# Mutating a minibinder against an OmpH family outer membrane protein

The target is an OmpH family outer membrane protein.

Target sequence: MPEVKHADSALQLYQKSLEDLNESMTKEYSGKLNDYQTNGATMNDAVKQVKEQELGDLEQRIQKFQADAQDKFASKKDELYTPILKKAEDAIKAVAKDNSYAYVFDTSVGAVIYAQDSDNIMDLVKKKLGLK

Starting binder sequence: DDDDEEEVEELERLLRRNQRQVKKAKQMLKKKKGKGDDDDIVIAKKFLLKVMNKLFKLKLRLIAISSL

Predicted complex (target, then binder):
Amino acid sequence: MPEVKHADSALQLYQKSLEDLNESMTKEYSGKLNDYQTNGATMNDAVKQVKEQELGDLEQRIQKFQADAQDKFASKKDELYTPILKKAEDAIKAVAKDNSYAYVFDTSVGAVIYAQDSDNIMDLVKKKLGLK
Amino acid sequence: DDDDEEEVEELERLLRRNQRQVKKAKQMLKKKKGKGDDDDIVIAKKFLLKVMNKLFKLKLRLIAISSL
Repeated sequence: MPEVKHADSALQLYQKSLEDLNESMTKEYSGKLNDYQTNGATMNDAVKQVKEQELGDLEQRIQKFQADAQDKFASKKDELYTPILKKAEDAIKAVAKDNSYAYVFDTSVGAVIYAQDSDNIMDLVKKKLGLK
Repeated sequence: DDDDEEEVEELERLLRRNQRQVKKAKQMLKKKKGKGDDDDIVIAKKFLLKVMNKLFKLKLRLIAISSL
């Protein structure tokens, strides 16, 4: 199904955008950390404490972003693939109805002990979905 | 697919290893913060950042290849 390739590409682009945001935040942290290391000998204790607080705050923001991004990525995957799965399910149901089957089993799960090759509907489902 | 299941198992193993490394890095940071050597604190923070980034990428990869 060409929709699967489009969903794969969209998910990869979304993953890249999340990784780019993470890289931007961690580059900011690294820059502030290097500045702290380089200038620390010339800072009084009050300035040091403010800079340390800024580093801690940014670290917490990065941790929260990473957790939120994981949730957003999982939700994006579900959003992209759920309609594709529904389309495949509907095609299977339509083919089963057209051929008067009462049940369709997924033989890959190993619950089926015997099935005739003539009862394999995959070629009919591919035709219904417009696949070669 | 057996190949996808093997990749998931390897990624889960790597995830657990990196989670332990994040915990170790945080413990090192707490210990060195009490001792007051600024260069050692910076080294520990750089290590923590590196391990956090590895963990982030591993978690996204695991989500990408997991079954719906």

All structures and binding outcomes described here are computed predictions, not experimental measurements.

## The middle and ends of the binding helix

The first trial makes the mutation L60→A in the binder's second helix, where the leucine packs against the target's Q70 and F73. The variant ranks about level with the starting design and is not kept. Alanine only grazes target Q15, Q70 and F73, while binder F56 picks up contacts with Q70. The leucine's bulk appears dispensable, perhaps because its neighbours cover the same surface.

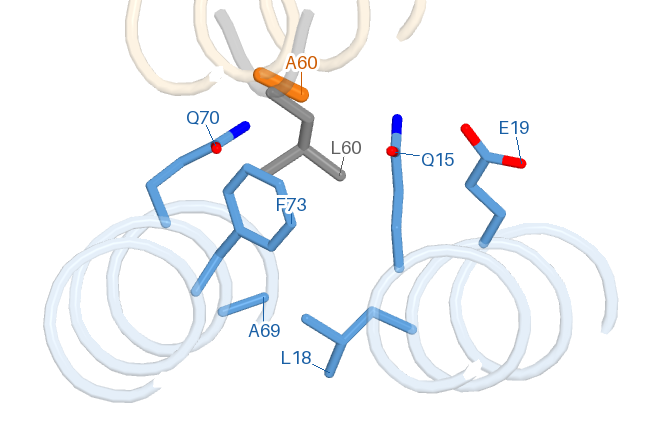
L60→A near target Q15, Q70 and F73, with the old side chain in gray, the new one in orange and target residues in blue. Only one of the repeated predictions is pictured each time, with dashes for its possible hydrogen bonds; the text counts only contacts that most of the models share.

Near the beginning of that helix, binder D38 forms a salt bridge with target K48. The next trial, D38→W, leaves the ranking essentially unchanged. Tryptophan lies against target Y36, K48 and E52 and hydrogen-bonds to the backbone of Y36. These contacts may simply offset the lost charge pair, and the aspartate stays.

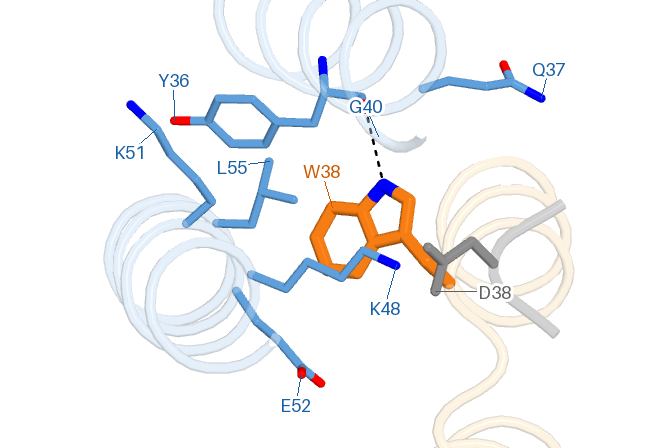
D38→W beside target Y36, K48 and E52.

D38→E lengthens the same salt-bridging side chain by one carbon. It ranks about the same as the start. Glutamate still pairs with target K48, so the extra reach seems to add little to an interaction that aspartate already makes.

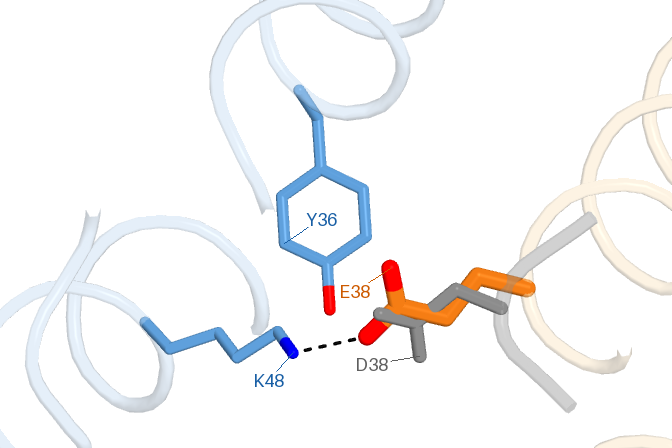
D38→E with target Y36 and K48.

At the binder's C-terminal tip, L68 sits in a loop and rests on target K77, Y81 and L85. Shortening it with L68→V makes no real difference to the rank. Valine keeps K77 and L85 but loses Y81, which suggests that a smaller hydrophobic group is enough here.

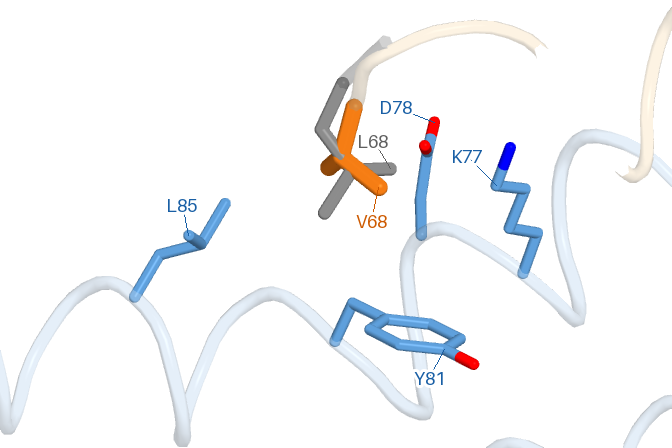
L68→V near target K77, Y81 and L85.

With the start still the best design so far, L60→W replaces the leucine that lies against target Q70 and F73. This variant ranks lower. Tryptophan reaches target Q15, L18, E19, A69 and F73, but the leucine's contact with Q70 is gone, and binder F56 loses touch with E19. Since alanine is tolerated, a plausible reading is that the large ring crowds this spot. Touching more of the target does not guarantee a better fit.

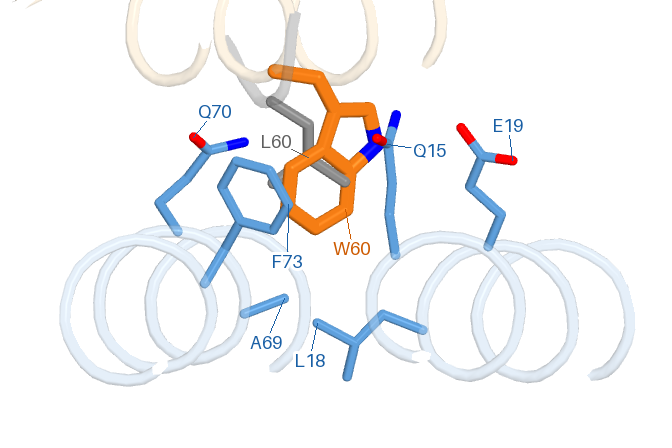
L60→W among target Q15, L18, E19, A69, Q70 and F73.

One helical turn along, binder I63 packs against target Q70, F73 and A74 and makes a backbone hydrogen bond to K77. After I63→S, the design ranks much as before. Serine retains the F73 contact and the backbone bond, which needs no particular side chain. That may be why giving up Q70 and A74 costs so little.

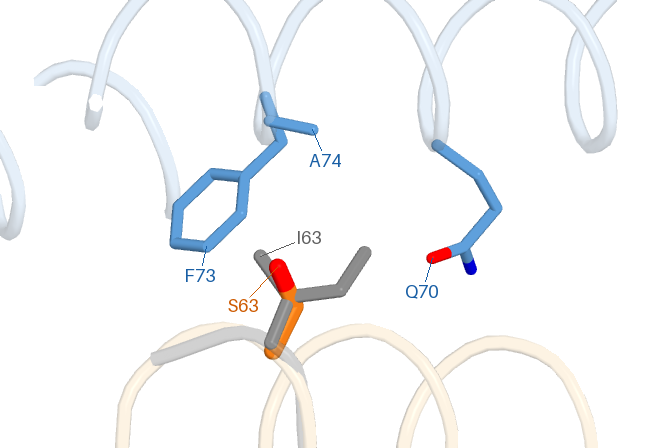
I63→S facing target Q70, F73 and A74.

## The flanks and tail of the binding helix

Binder L48 only brushes target E59, and the next trial trims it with L48→A. The rank holds steady. Alanine has no consistent contact with the target, as expected for a position at the margin of the interface, where there is little to lose.

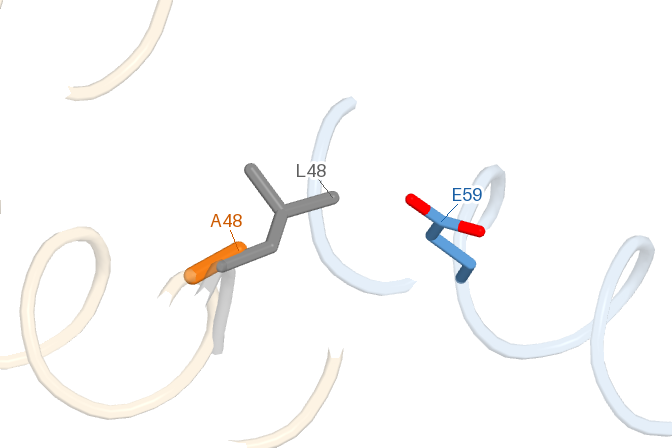
L48→A near target E59.

Two mutations now come together, I65→V and L68→V. Binder I65 just reaches target K77, while L68 lies on K77, Y81 and L85. The pair ranks on a par with the start. V65 remains marginal, and this time V68 keeps Y81 as well as K77 and L85. The Y81 contact thus comes and goes with valine, a reminder not to read much into small differences between models.

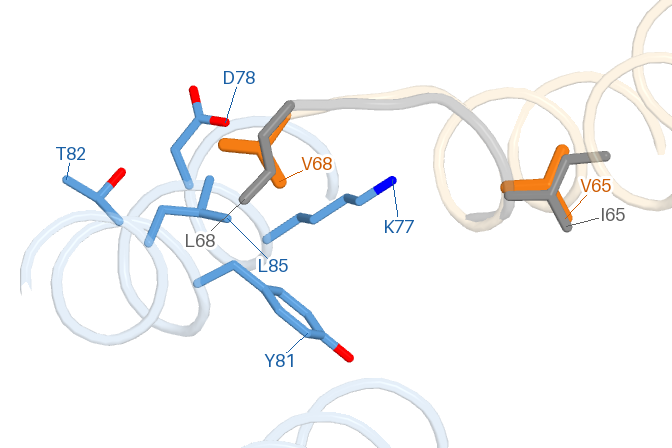
I65→V and L68→V near target K77, Y81 and L85.

K59→Y exchanges a binder lysine that leans on target Q70 for an aromatic ring. Again the ranking hardly moves. Tyrosine leans on the same glutamine, so this contact apparently does not need a positive charge.

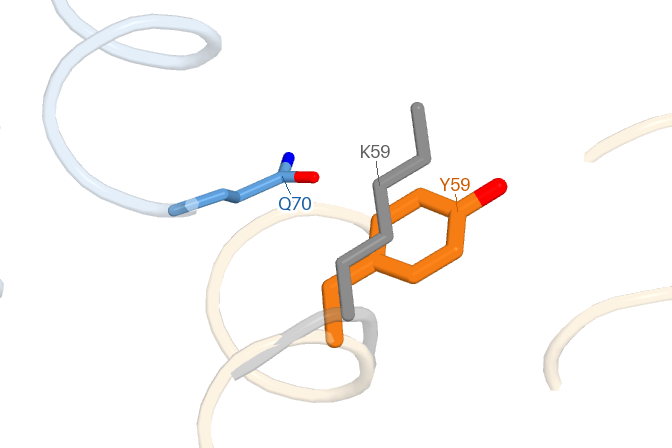
K59→Y beside target Q70.

L60→S puts a small polar group in place of the leucine on target Q70 and F73. The result ranks alongside the start. Serine hydrogen-bonds to Q70 through both side chain and backbone, and elsewhere binder K45 gains a salt bridge to target E59. Polar bonding may make up for the lost packing. Position 60 accepts alanine, serine and leucine about equally, and only tryptophan ranks lower. None of the mutations up to here is carried forward.

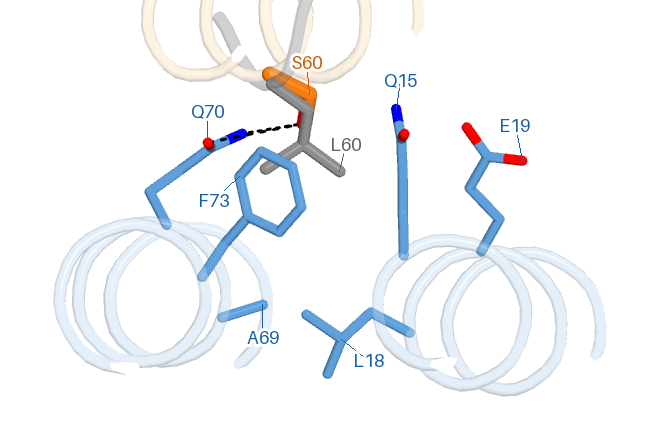
L60→S near target Q70 and F73.

## Along the central face of the helix

The next trial combines K46→L and M52→R. Binder K46 packs on target L33 and hydrogen-bonds to N34, and M52 lies against target Q63. This design ranks higher and becomes the best design so far, carrying both mutations forward. L46 gives up the hydrogen bond but packs against target S30 and L33, while R52 keeps Q63 and adds a salt bridge to target E59. Both changes make chemical sense, with one leucine meeting another and a positive charge meeting a negative one. Neither is tested alone, so the gain belongs to the pair.

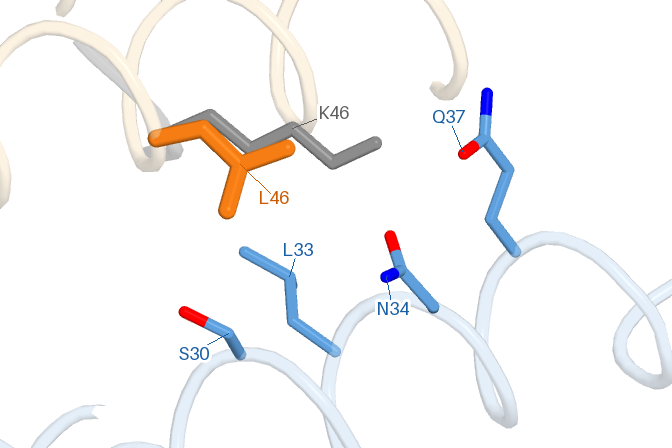
K46→L near target S30, L33 and N34.

On this new background come K59→R and A64→Q. Binder K59 touches target Q70, while A64 sits against F73 and bonds to K77 through its backbone. The variant ranks far lower and is dropped. The prediction cannot place it on the target reliably, so there are no new contacts to interpret. Because position 59 accepts tyrosine in the earlier trial, one suspicion is that glutamine is too large for the alanine's place against F73. The arginine could also be responsible, however.

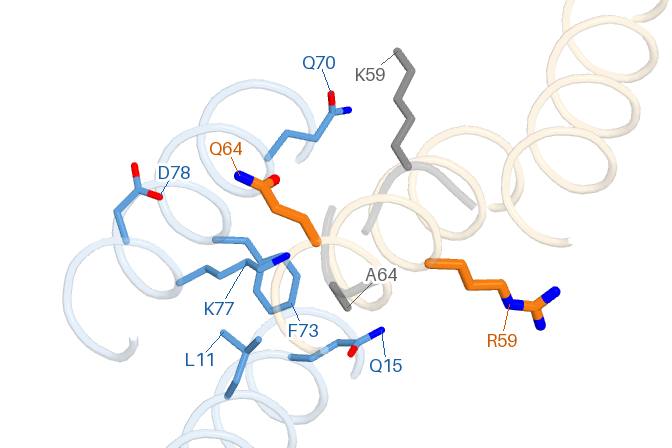
K59→R and A64→Q laid onto the earlier design's pose, near target Q70, F73 and K77.

Another trial pairs V42→T with F56→Y. Binder V42 packs against target L33 and Q37, and F56 nestles among target N22, Q66 and A69. The rank falls far below that of the best design so far, and neither mutation is kept. Here too, no trustworthy bound arrangement emerges. Each mutation brings a hydroxyl group into a packed position, and burying a hydroxyl without a hydrogen-bond partner is costly. That could explain the drop, though the trial cannot tell which site matters.

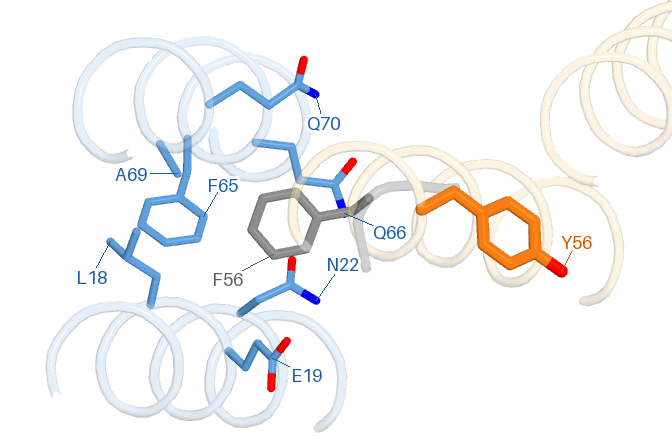
F56→Y laid onto the earlier design's pose, among target N22, Q66 and A69.

## The first turns of the helix

D38→I removes the binder aspartate that pairs with target K48. The design ranks higher, and I38 joins L46 and R52 in the best design so far. Isoleucine makes only glancing contact with target Y36 and Q37, and binder K45 gains a salt bridge to target E59. These contacts do not readily explain the gain, since the same bridge appears with L60→S to no benefit. Removing a charge from a run of binder aspartates might help, but tryptophan also removes it and ranks no higher on the starting background.

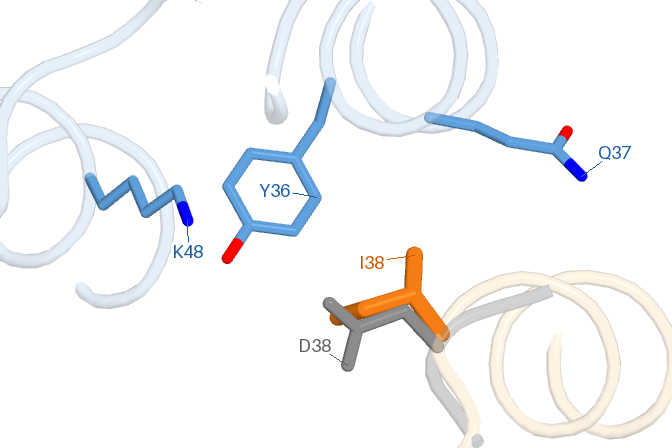
D38→I near target Y36, Q37 and K48.

L46→E and K59→A are tried together next. Binder L46 covers target S30 and L33, and K59 rests on target Q70. The combination ranks lower, so both are discarded. E46 still touches L33 but loses S30, whereas A59 keeps a contact with Q70. A carboxylate is a poor partner for a leucine, which makes position 46 a reasonable suspect, but a cost from shortening the lysine cannot be excluded.

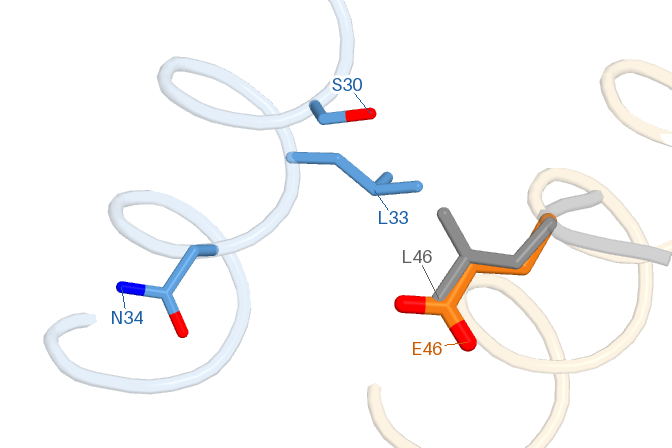
L46→E beside target S30, L33 and N34.

Binder L49 lies against target T26 and Y29, and L49→Q makes it polar. This trial ranks higher, so Q49 is carried forward in the new best design so far. Glutamine keeps Y29 and loses T26, while binder I38 settles against target Y36. An amide may suit surroundings that include the target's polar T26, S30 and Q66. No new hydrogen bond from Q49 is seen, though, so the contacts leave the reason open.

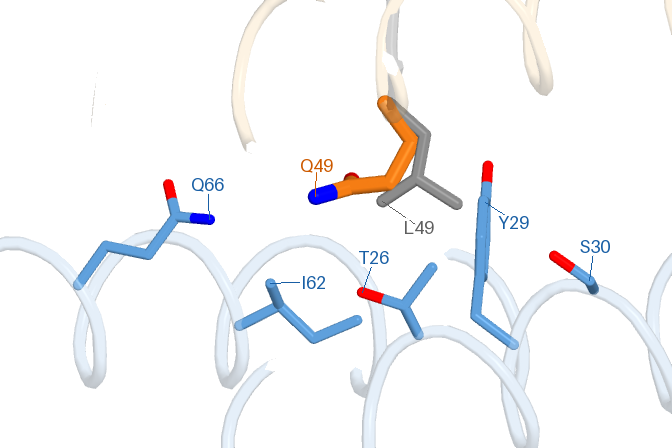
L49→Q among target T26, Y29, S30, I62 and Q66.

## The edge near target Q15

Binder R61 makes only fleeting contact with target Q15. With R61→Q, the design ranks about the same, and the arginine stays. Glutamine is just as loosely engaged, suggesting that the charge at this peripheral position matters little.

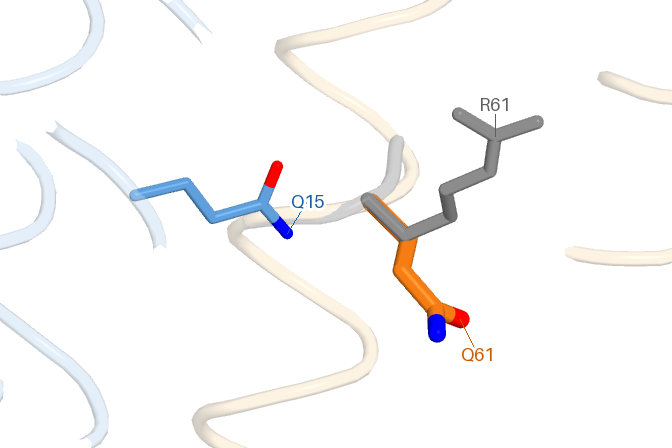
R61→Q near target Q15.

## The resulting interface

The best design overall carries D38→I, K46→L, L49→Q and M52→R. It ranks far higher than the start, and its interface is predicted with confidence.

Final binder sequence: DDDDEEEVEELERLLRRNQRQVKKAKQMLKKKKGKGDIDDIVIAKLFLQKVRNKLFKLKLRLIAISSL

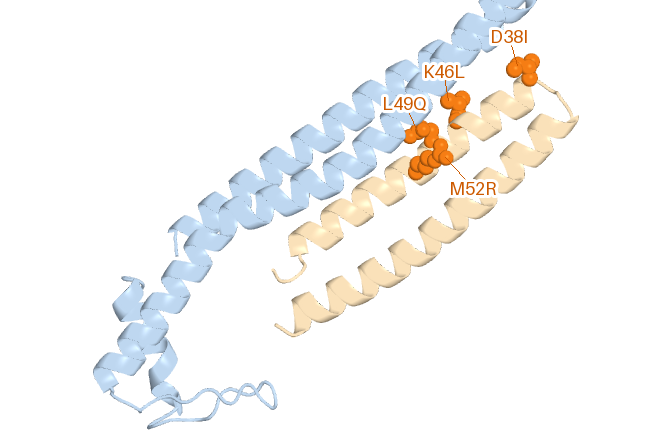
The whole final complex, with the target in pale blue, the binder in pale orange and the side chains that differ from the start as orange spheres.

The predictions favor a long helix laid against the target's helical surface, with chemistry that changes along its length. Toward the helix's beginning they favor hydrophobic side chains: binder I38 by target Y36, V42 on L33 and Q37, and L46 on S30 and L33. The starting salt bridge to target K48 appears unnecessary.

In the middle, the favored residues are polar. Binder Q49 lies on target Y29, R52 pairs with E59 and hydrogen-bonds to Q63, and N53 hydrogen-bonds to N22, T26 and Q66. The evidence for R52 and L46 is shared, while I38 and Q49 each improve the rank as single mutations. N53 is never varied, so its role is inferred from contacts alone.

Farther along, binder F56 packs against target N22, Q66 and A69, and L60, I63 and A64 gather around target F73. The backbone at binder positions 63, 64 and 66 bonds to target K77, and L68 covers Y81 and L85. Smaller side chains are tolerated at 60, 63 and 68, and the marginal positions 48, 61 and 65 are indifferent to the changes tried.

The predictions argue against tryptophan at binder position 60 and against the pair L46→E with K59→A. They argue most strongly against K59→R with A64→Q, and V42→T with F56→Y. Until those pairs are separated, the cautious choice for predicted binding is to keep 42 and 46 hydrophobic, 56 a phenylalanine, 59 a lysine and 64 small.